User: The target is a HicB family antitoxin from Bdellovibrionota, possibly just one domain of it: MKTLKEFVNKYSYNIEFDSDDNIYIARCAELPSLAAHGKTQEDALKKIKVAVLGALEWIKEEGDEIPEPFCLHKFSGEFRVRMPPEKHRKIAIEANLQGVSMNQFIVSKL

The starting binder is a nanobody, numbered sequentially along its chain: EVQLVESGGGVVQPGGSLRLSCVASRIGFRYGEVAWYRQTPGNQRDWLATIVGRTDTDYADSVKGRFTVSRDNAKNTVYLQMNSLRPEDTALYYCRDFSRNYWGQGTLVTVSS

Backbone model:
């Protein structure tokens, strides 16, 4: 990634209607603390990209690492999960009753 | 829980100035959209001004040229500088952080002679 705008254009955005205020609210997956609004989906997208670009400029000036776009990250498909012991027991029981592994059971619920 | 704190309201004569402050201790407050609204009794909240990113600002026509929004990220603060105040600017003023959809309690501005 050579420019901050290249990062902004490869980030993942979510835009949802907020019925309480009749606006669209946009968020960025790679910078989840940011939000911006617009009266249309298109406006909200423009606004969140402005916010993201400003944040990346600030992160760069502070010498911090620019987040990698999720779409460019290689995911192995494996990770460790921690959970309360009672939830672990419930998963073990349910998977056994269904005749599948705990992994198969968890994935089927996604 | 993070909350927004508005301050700087008070009583001022027509033509006067006030600076309102909005403070939060949340990291995303520095970059995301923060907006100022005001509300008079019996009415909906009116959008006044917004700042997005570092310096991208926009204003309602009713306050353009008189109000200026800015931010000081070192202090986690967004300001509303209000100049040439009029009696119709009397209202309860709120800031809004769109990332949490939270409103503060507001700060009262009264413009009267």
């Amino acid at each position: 990634m050579k420019t901050l705008k290249e990062f902004v254009n490869k980030y993942s955005y979510n835009i949802e209607f907020d019925s309480d205020d009749n606006i669209y609210i946009a968020r960025c997956a790679e910078l989840p603390s940011l939000a911006a609004h617009g009266k249309t989906q298109e406006d909200a997208l423009k606004k969140i990209k402005v916010a993201v670009l400003g944040a990346l400029e600030w992160i760069k000036e502070e010498g911090d690492e620019i987040p990698e776009p999720f779409c460019l990250h290689k995911f192995s498909g494996e990770f460790r999960v921690r959970m309360p012991p009672e939830k672990h027991r419930k998963i073990a029981i349910e998977a056994n009753l269904q005749g599948v592994s705990m992994n198969q059971f968890i994935v089927s619920k996604l | 829980e993070v909350q927004l704190v508005e301050s700087g309201g008070g009583v001022v004569q027509p033509g006067g100035s006030l600076r309102l402050s909005c403070v939060a201790s949340r990291i995303g407050f520095r970059y995301g959209e923060v907006a100022w609204y005001r509300q008079t009794p019996g009415n909906q909240r009116d959008w006044l001004a917004t700042i997005v990113g570092r310096t991208d600002t926009d204003y309602a026509d009713s306050v353009k040229g008189r109000f200026t929004v800015s931010r000081d990220n070192a202090k986690n603060t967004v300001y509303l500088q209000m100049n040439s105040l009029r009696p119709e600017d009397t209202a309860l003023y709120y800031c809004r952080d769109f990332s949490r959809n939270y409103w503060g309690q507001g700060t009262l501005v009264t413009v009267s002679s």

Where does it sit?

Reply: On a target site combining a strand that carries A36 and H37, the loop from P32 to A35, and a helical face from K47 to E61. All structures here are computed, and each mutation's effect is inferred from those predictions rather than measured.

User: Is the binder predicted to improve with Y31L+G32I+F98L+S99T?

Reply: It appears not; predicted binding is far worse, with no reliable pose. The binder's Y31 in CDR1 lies against target L34, A55 and W58, and its F98 in CDR3 against I23, A35 and H37. Losing both rings may matter, but four simultaneous mutations obscure the cause.

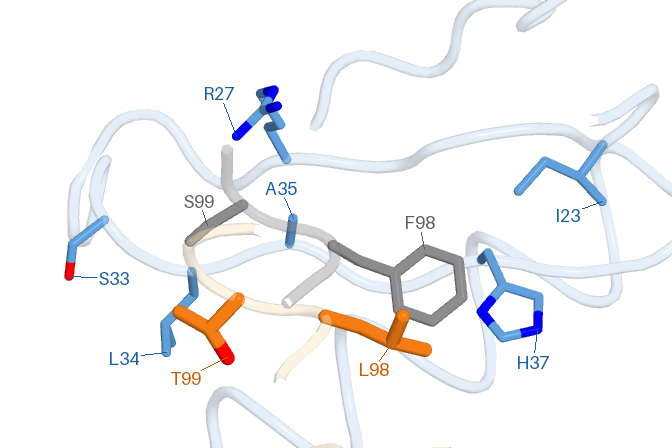
F98L and S99T near target I23, R27 and H37, with old side chains gray, new ones orange and target residues blue. In every panel, a dashed line is a polar contact in that particular model; the text follows the consensus of the predictions, so the two can differ.

User: Is modelled binding diminished in the R96M+F98Y mutant?

Reply: Yes, diminished. The binder's R96 in CDR3 forms a salt bridge with target D21, which neutral methionine cannot replace. Tyrosine keeps target I23 and H37 but loses A35. The missing charge is a plausible cause, though not isolated.

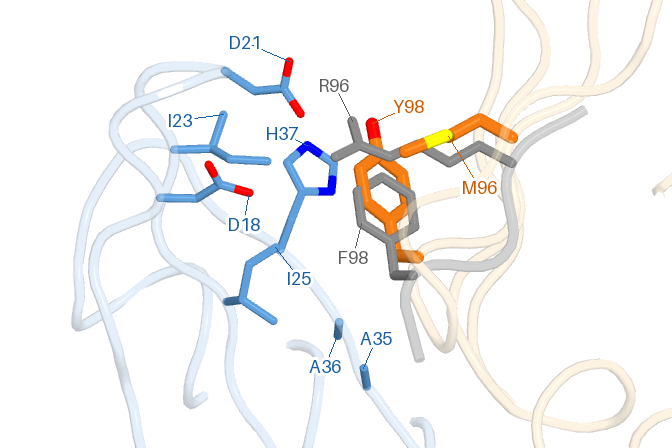
R96M and F98Y near target D21, I23 and H37.

User: Would R30L+Y31F be expected to lose grip on the target?

Reply: No, its predicted grip tightens, making it the current lead. In CDR1, R30 has no steady contact, whereas leucine grazes target S33, L34 and A55. F31 keeps W58 and trades L34 and A55 for G54. Less polar side chains may suit this hydrophobic patch, though neither mutation earns the credit alone.

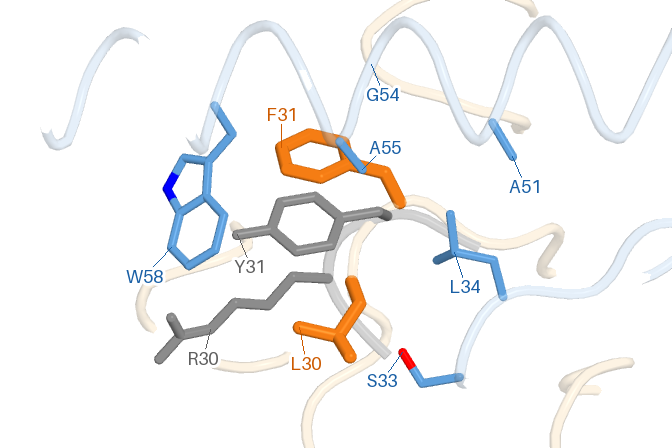
R30L and Y31F near target L34, G54 and W58.

User: Sort F98I by prediction: stronger binder, weaker binder, or no change.

Reply: Weaker, as modelled. The current lead's F98 rests on target A35 and H37, while isoleucine only brushes A35. A flat ring probably covers the histidine better than a short, branched chain.

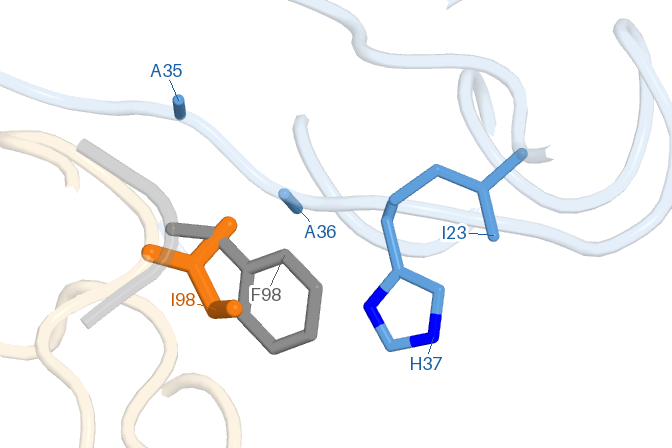
F98I near target I23, A35 and H37.

User: Does V52S+G53F+D56V+R96K improve predicted binding?

Reply: It appears not; it worsens sharply, and no dependable pose emerges. In CDR2, the binder's V52 touches target K47, V50 and A51, with G53 and D56 also beside V50. Serine gives up hydrophobic surface and phenylalanine may crowd the helix, while lysine alters the bridge to D21. Any could contribute.

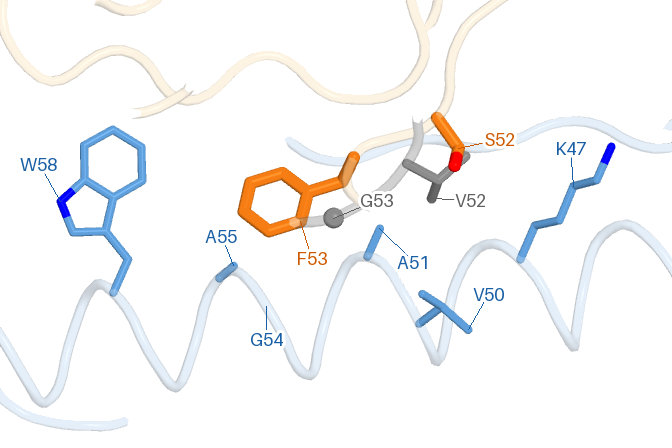
V52S and G53F near target K47, V50 and A51.

User: Is computed binding diminished in G32Y+G53Y+D56H+R96W?

Reply: Yes, greatly, and the model cannot place it confidently. Both binder glycines lie close to target A51, so two tyrosines may not fit. The bridge from binder R96 to target D21 also loses its positive charge.

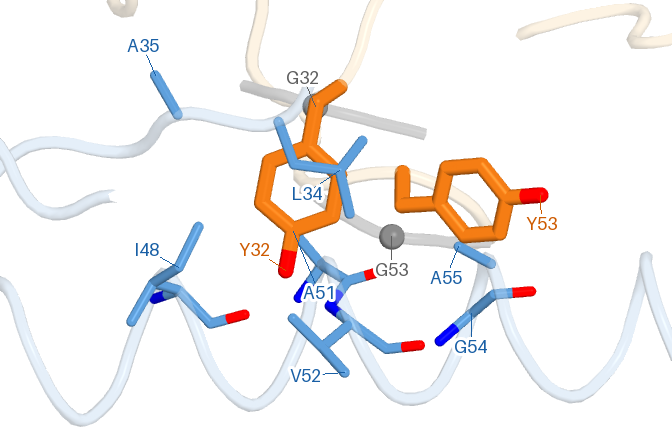
G32Y and G53Y, overlaid on the earlier pose, near target L34, A51 and G54.

User: Would E33D loosen the predicted grip?

Reply: No, the predicted grip tightens, and this becomes the current lead. Like glutamate, this CDR1 aspartate lies against target A36 and H37 and hydrogen-bonds to H37's side chain and backbone. A backbone bond to A35 drops out here, while binder T50 gains H37 and F98 gains I25. The shorter acid may let its neighbours settle closer.

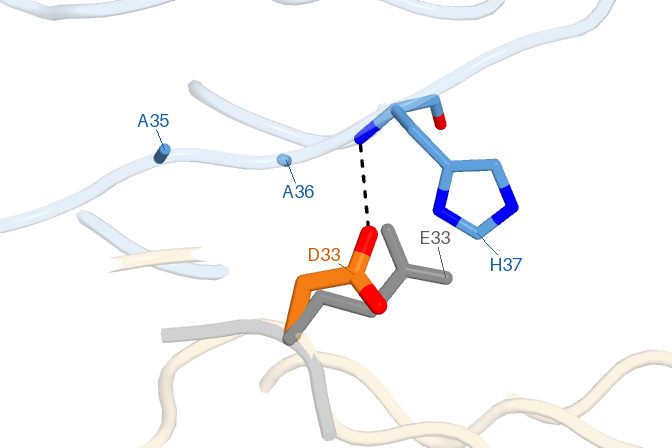
E33D near target A35, A36 and H37.

User: Where do the predictions put F31L+G32F: stronger, weaker or unchanged?

Reply: Weaker in the model. The binder's F31 touches target G54 and W58, but leucine holds no steady contact. The new F32 covers both, plus L34, A51 and A55, yet binder T50 loses H37 and S99 loses its bond to A35. Relocating the ring may disturb the fit along the strand.

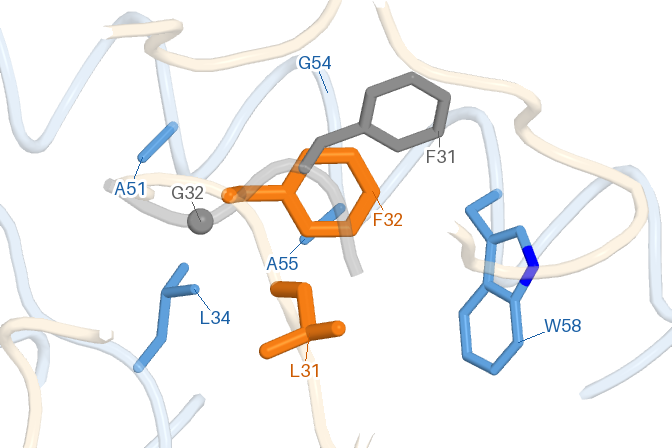
F31L and G32F near target L34, G54 and W58.

User: Is the binder improved by G32D+G53N?

Reply: It appears not; predicted binding barely changes, so the current lead stays. D32 skims target L34, and N53 hydrogen-bonds to V50's backbone. Meanwhile binder R54 loses its bridge to E57, and S99 its bond to R27. Gains and losses may cancel, but these glycines seem replaceable by small polar residues.

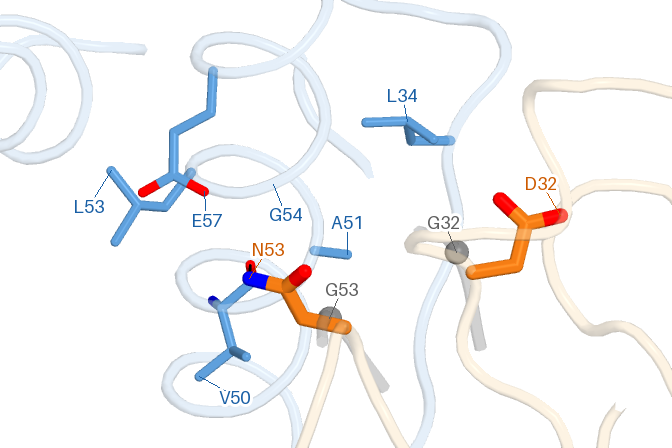
G32D and G53N near target L34, V50 and A51.

User: Is predicted binding diminished in F31L+F98Q?

Reply: Yes, severely, leaving no trustworthy pose. The binder gives up one ring against target G54 and W58 and another against I23, I25 and H37. Flexible, polar glutamine is probably a poor substitute on that largely hydrophobic surface.

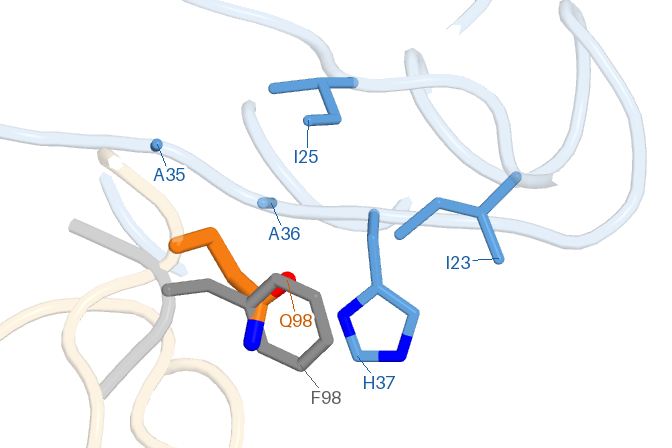
F98Q near target I23, I25 and H37.

User: Would L30V+D33V+V52L+S99H be expected to lose grip?

Reply: Yes, its modelled grip loosens drastically, and its placement is uncertain. Valine cannot make D33's side-chain hydrogen bonds to target H37, a likely cost. However, the binder's V52 against the helix and S99 beside target L34 also grow, and L30 shrinks, so blame is unclear.

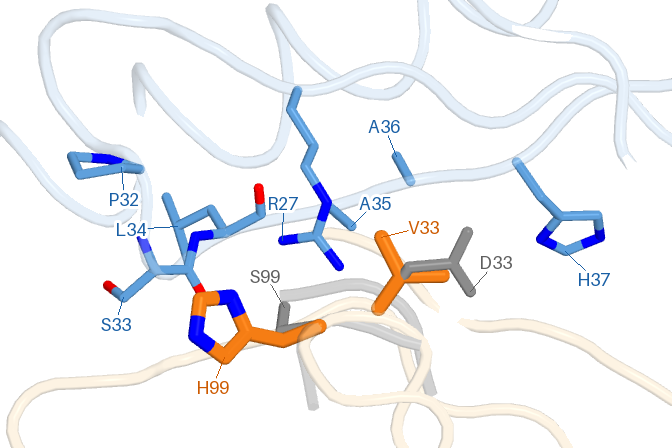
D33V and S99H, overlaid on the earlier pose, near target R27, A35 and H37.

User: Which predicted bin takes D33I: stronger, weaker or no change?

Reply: Much weaker, by prediction. This mutation alone is enough to leave no convincing pose. Isoleucine puts branched hydrocarbon where the binder's carboxylate bonds to target H37, suggesting that this spot needs a hydrogen-bond acceptor.

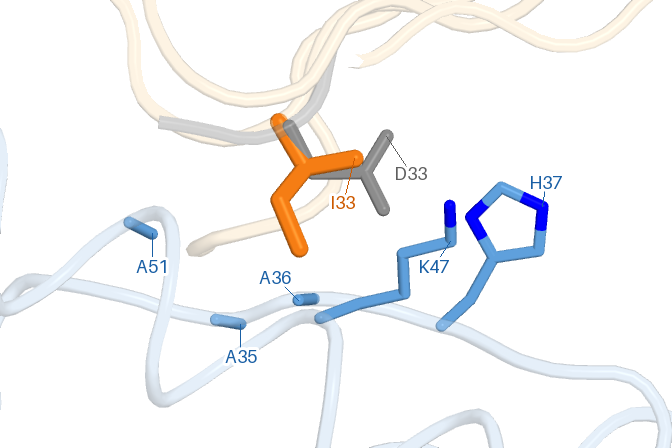
D33I, overlaid on the earlier pose, near target A36 and H37.

User: Does the model favor F31Y+T50V+F98S+S99P?

Reply: It appears not; predicted binding falls steeply, with no settled pose. Serine removes the binder's ring from target I23, I25 and H37, and proline lacks the backbone NH and hydroxyl available to S99 beside R27 and A35. The changes next to target W58 and H37, F31Y and T50V, are milder but cannot be separated out.

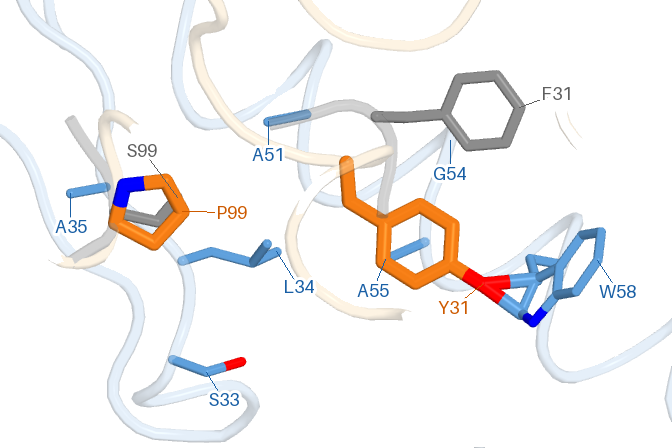
F31Y and S99P near target A35, G54 and W58.

User: Is modelled binding diminished in S99Y?

Reply: No, it is about the same, and the current lead stands. The binder's serine touches target L34 and hydrogen-bonds with R27 and A35, whereas tyrosine simply rests on S33. Those bonds therefore seem dispensable.

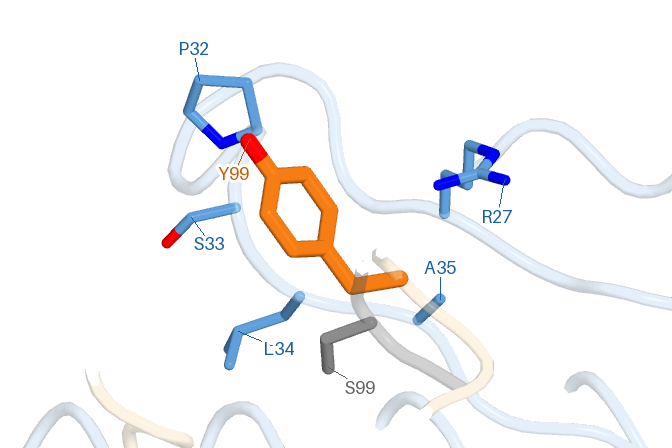
S99Y near target R27, S33 and A35.

User: Would D56Y lose grip in the predictions?

Reply: No, its predicted grip holds about level, so it is not carried forward. The binder's D56 bridges to target K47 and touches V50. Tyrosine instead lies along K46 and K47, whose long carbon chains may offer enough packing to offset the lost charge pair.

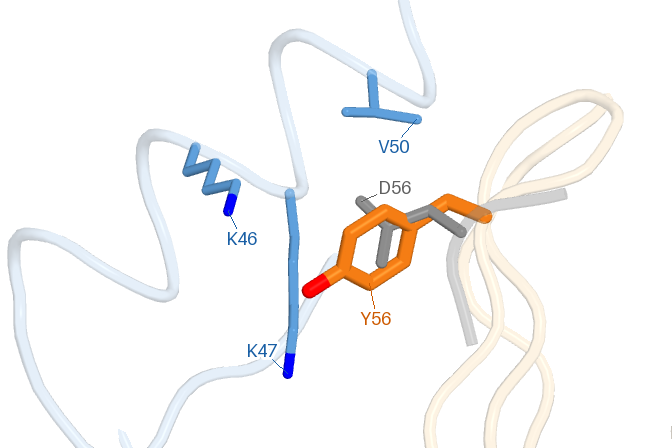
D56Y near target K46, K47 and V50.

User: Sort D56F+D58E+S99L+R100T: predicted stronger, weaker or unchanged?

Reply: Predicted stronger, and it becomes the current lead. In CDR2, F56 lies against target K47 while E58, previously an aspartate without steady contact, takes over the salt bridge, despite nearing target D43's like charge. In CDR3, L99 swaps hydrogen bonds for packing on target S33, L34 and A35, and R96 gains a bridge to D18. Position 100 has no steady contact either way. Combining packing and charge at K47 may help, but no mutation is isolated.

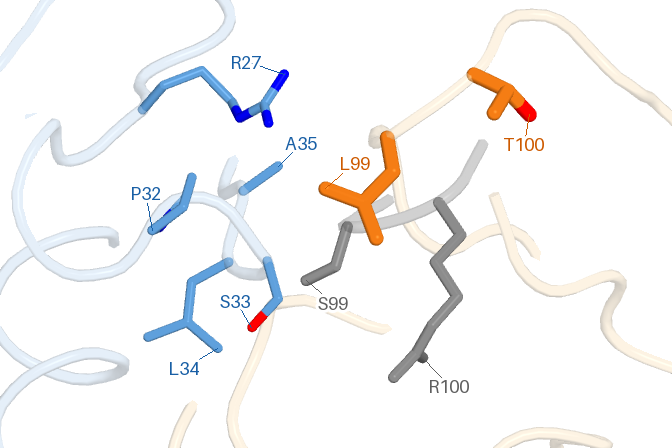
S99L and R100T near target S33, L34 and A35.

User: Is the binder improved by R54K?

Reply: It appears not; predicted binding is much the same, and arginine stays. The binder's R54 in CDR2 bridges to target E57 and E61, while lysine reaches only E57. The bridge to E61 apparently adds little.

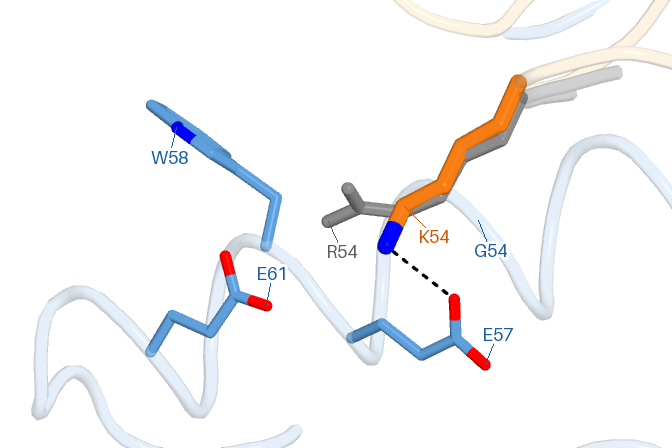
R54K near target E57 and E61.

User: Is computed binding diminished in G53L+D97L?

Reply: Yes, markedly, and no pose is reliable. The binder's G53 just meets target V50 and A51, and D97 in CDR3 just meets A35. Leucine at 53 may crowd the helix where the more compact asparagine fits, though losing the aspartate could also matter.

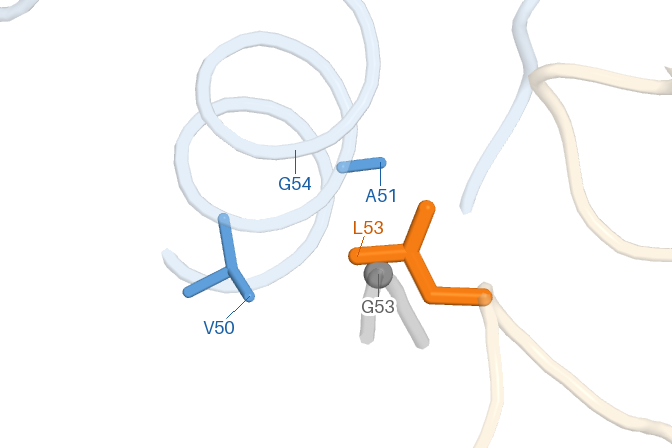
G53L near target V50, A51 and G54.

User: Would F98Y+L99F be expected to lose grip?

Reply: No, its modelled grip is roughly unchanged, and the current lead remains. Y98 keeps target I23 and H37 and adds I25. F99 keeps S33, gives up L34 and A35, and makes a backbone bond to R27. Tyrosine's tolerance here hints that R96M drives the earlier R96M+F98Y loss, although the backgrounds differ.

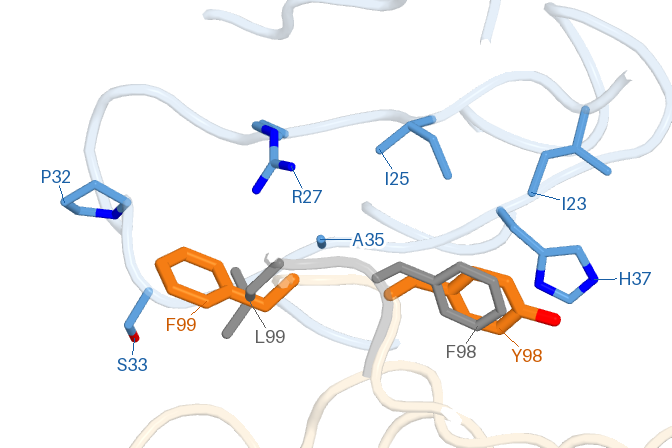
F98Y and L99F near target I23, S33 and H37.

User: Which design is best overall?

Reply: The one carrying R30L+Y31F+E33D+D56F+D58E+S99L+R100T, predicted to bind far better than the start, with a confidently modelled interface: EVQLVESGGGVVQPGGSLRLSCVASRIGFLFGDVAWYRQTPGNQRDWLATIVGRTFTEYADSVKGRFTVSRDNAKNTVYLQMNSLRPEDTALYYCRDFLTNYWGQGTLVTVSS

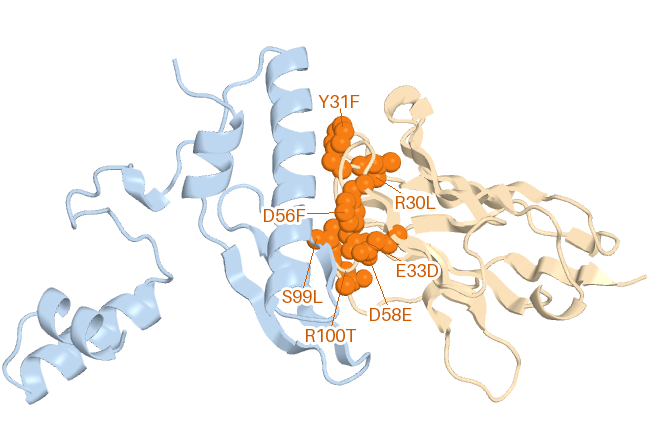
The final complex, with the target pale blue, the binder pale orange and side chains that differ from the start as orange spheres.

User: What does this target want from a binder?

Reply: The predictions favor an acid at binder position 33, preferably aspartate, bonding to target H37, and an aromatic ring at 98 over I23 and H37. Single mutations support both. Combined mutations suggest phenylalanine at binder 31 against target W58, arginine at 96 facing D18 and D21, and valine at 52 against V50 and A51.

The best model also meets target K47 with a ring at binder 56 and an acid at 58, and has leucines at 30 and 99. Position 99 accepts varied side chains, and 54 takes either arginine or lysine opposite target E57.

The predictions argue against branched hydrophobic residues at binder 33 and against removing the ring at 98. Less directly, they discourage leucine at 31, losing the arginine at 96, and bulky hydrophobic groups at 32 or 53, where glycine or small polar residues fare better.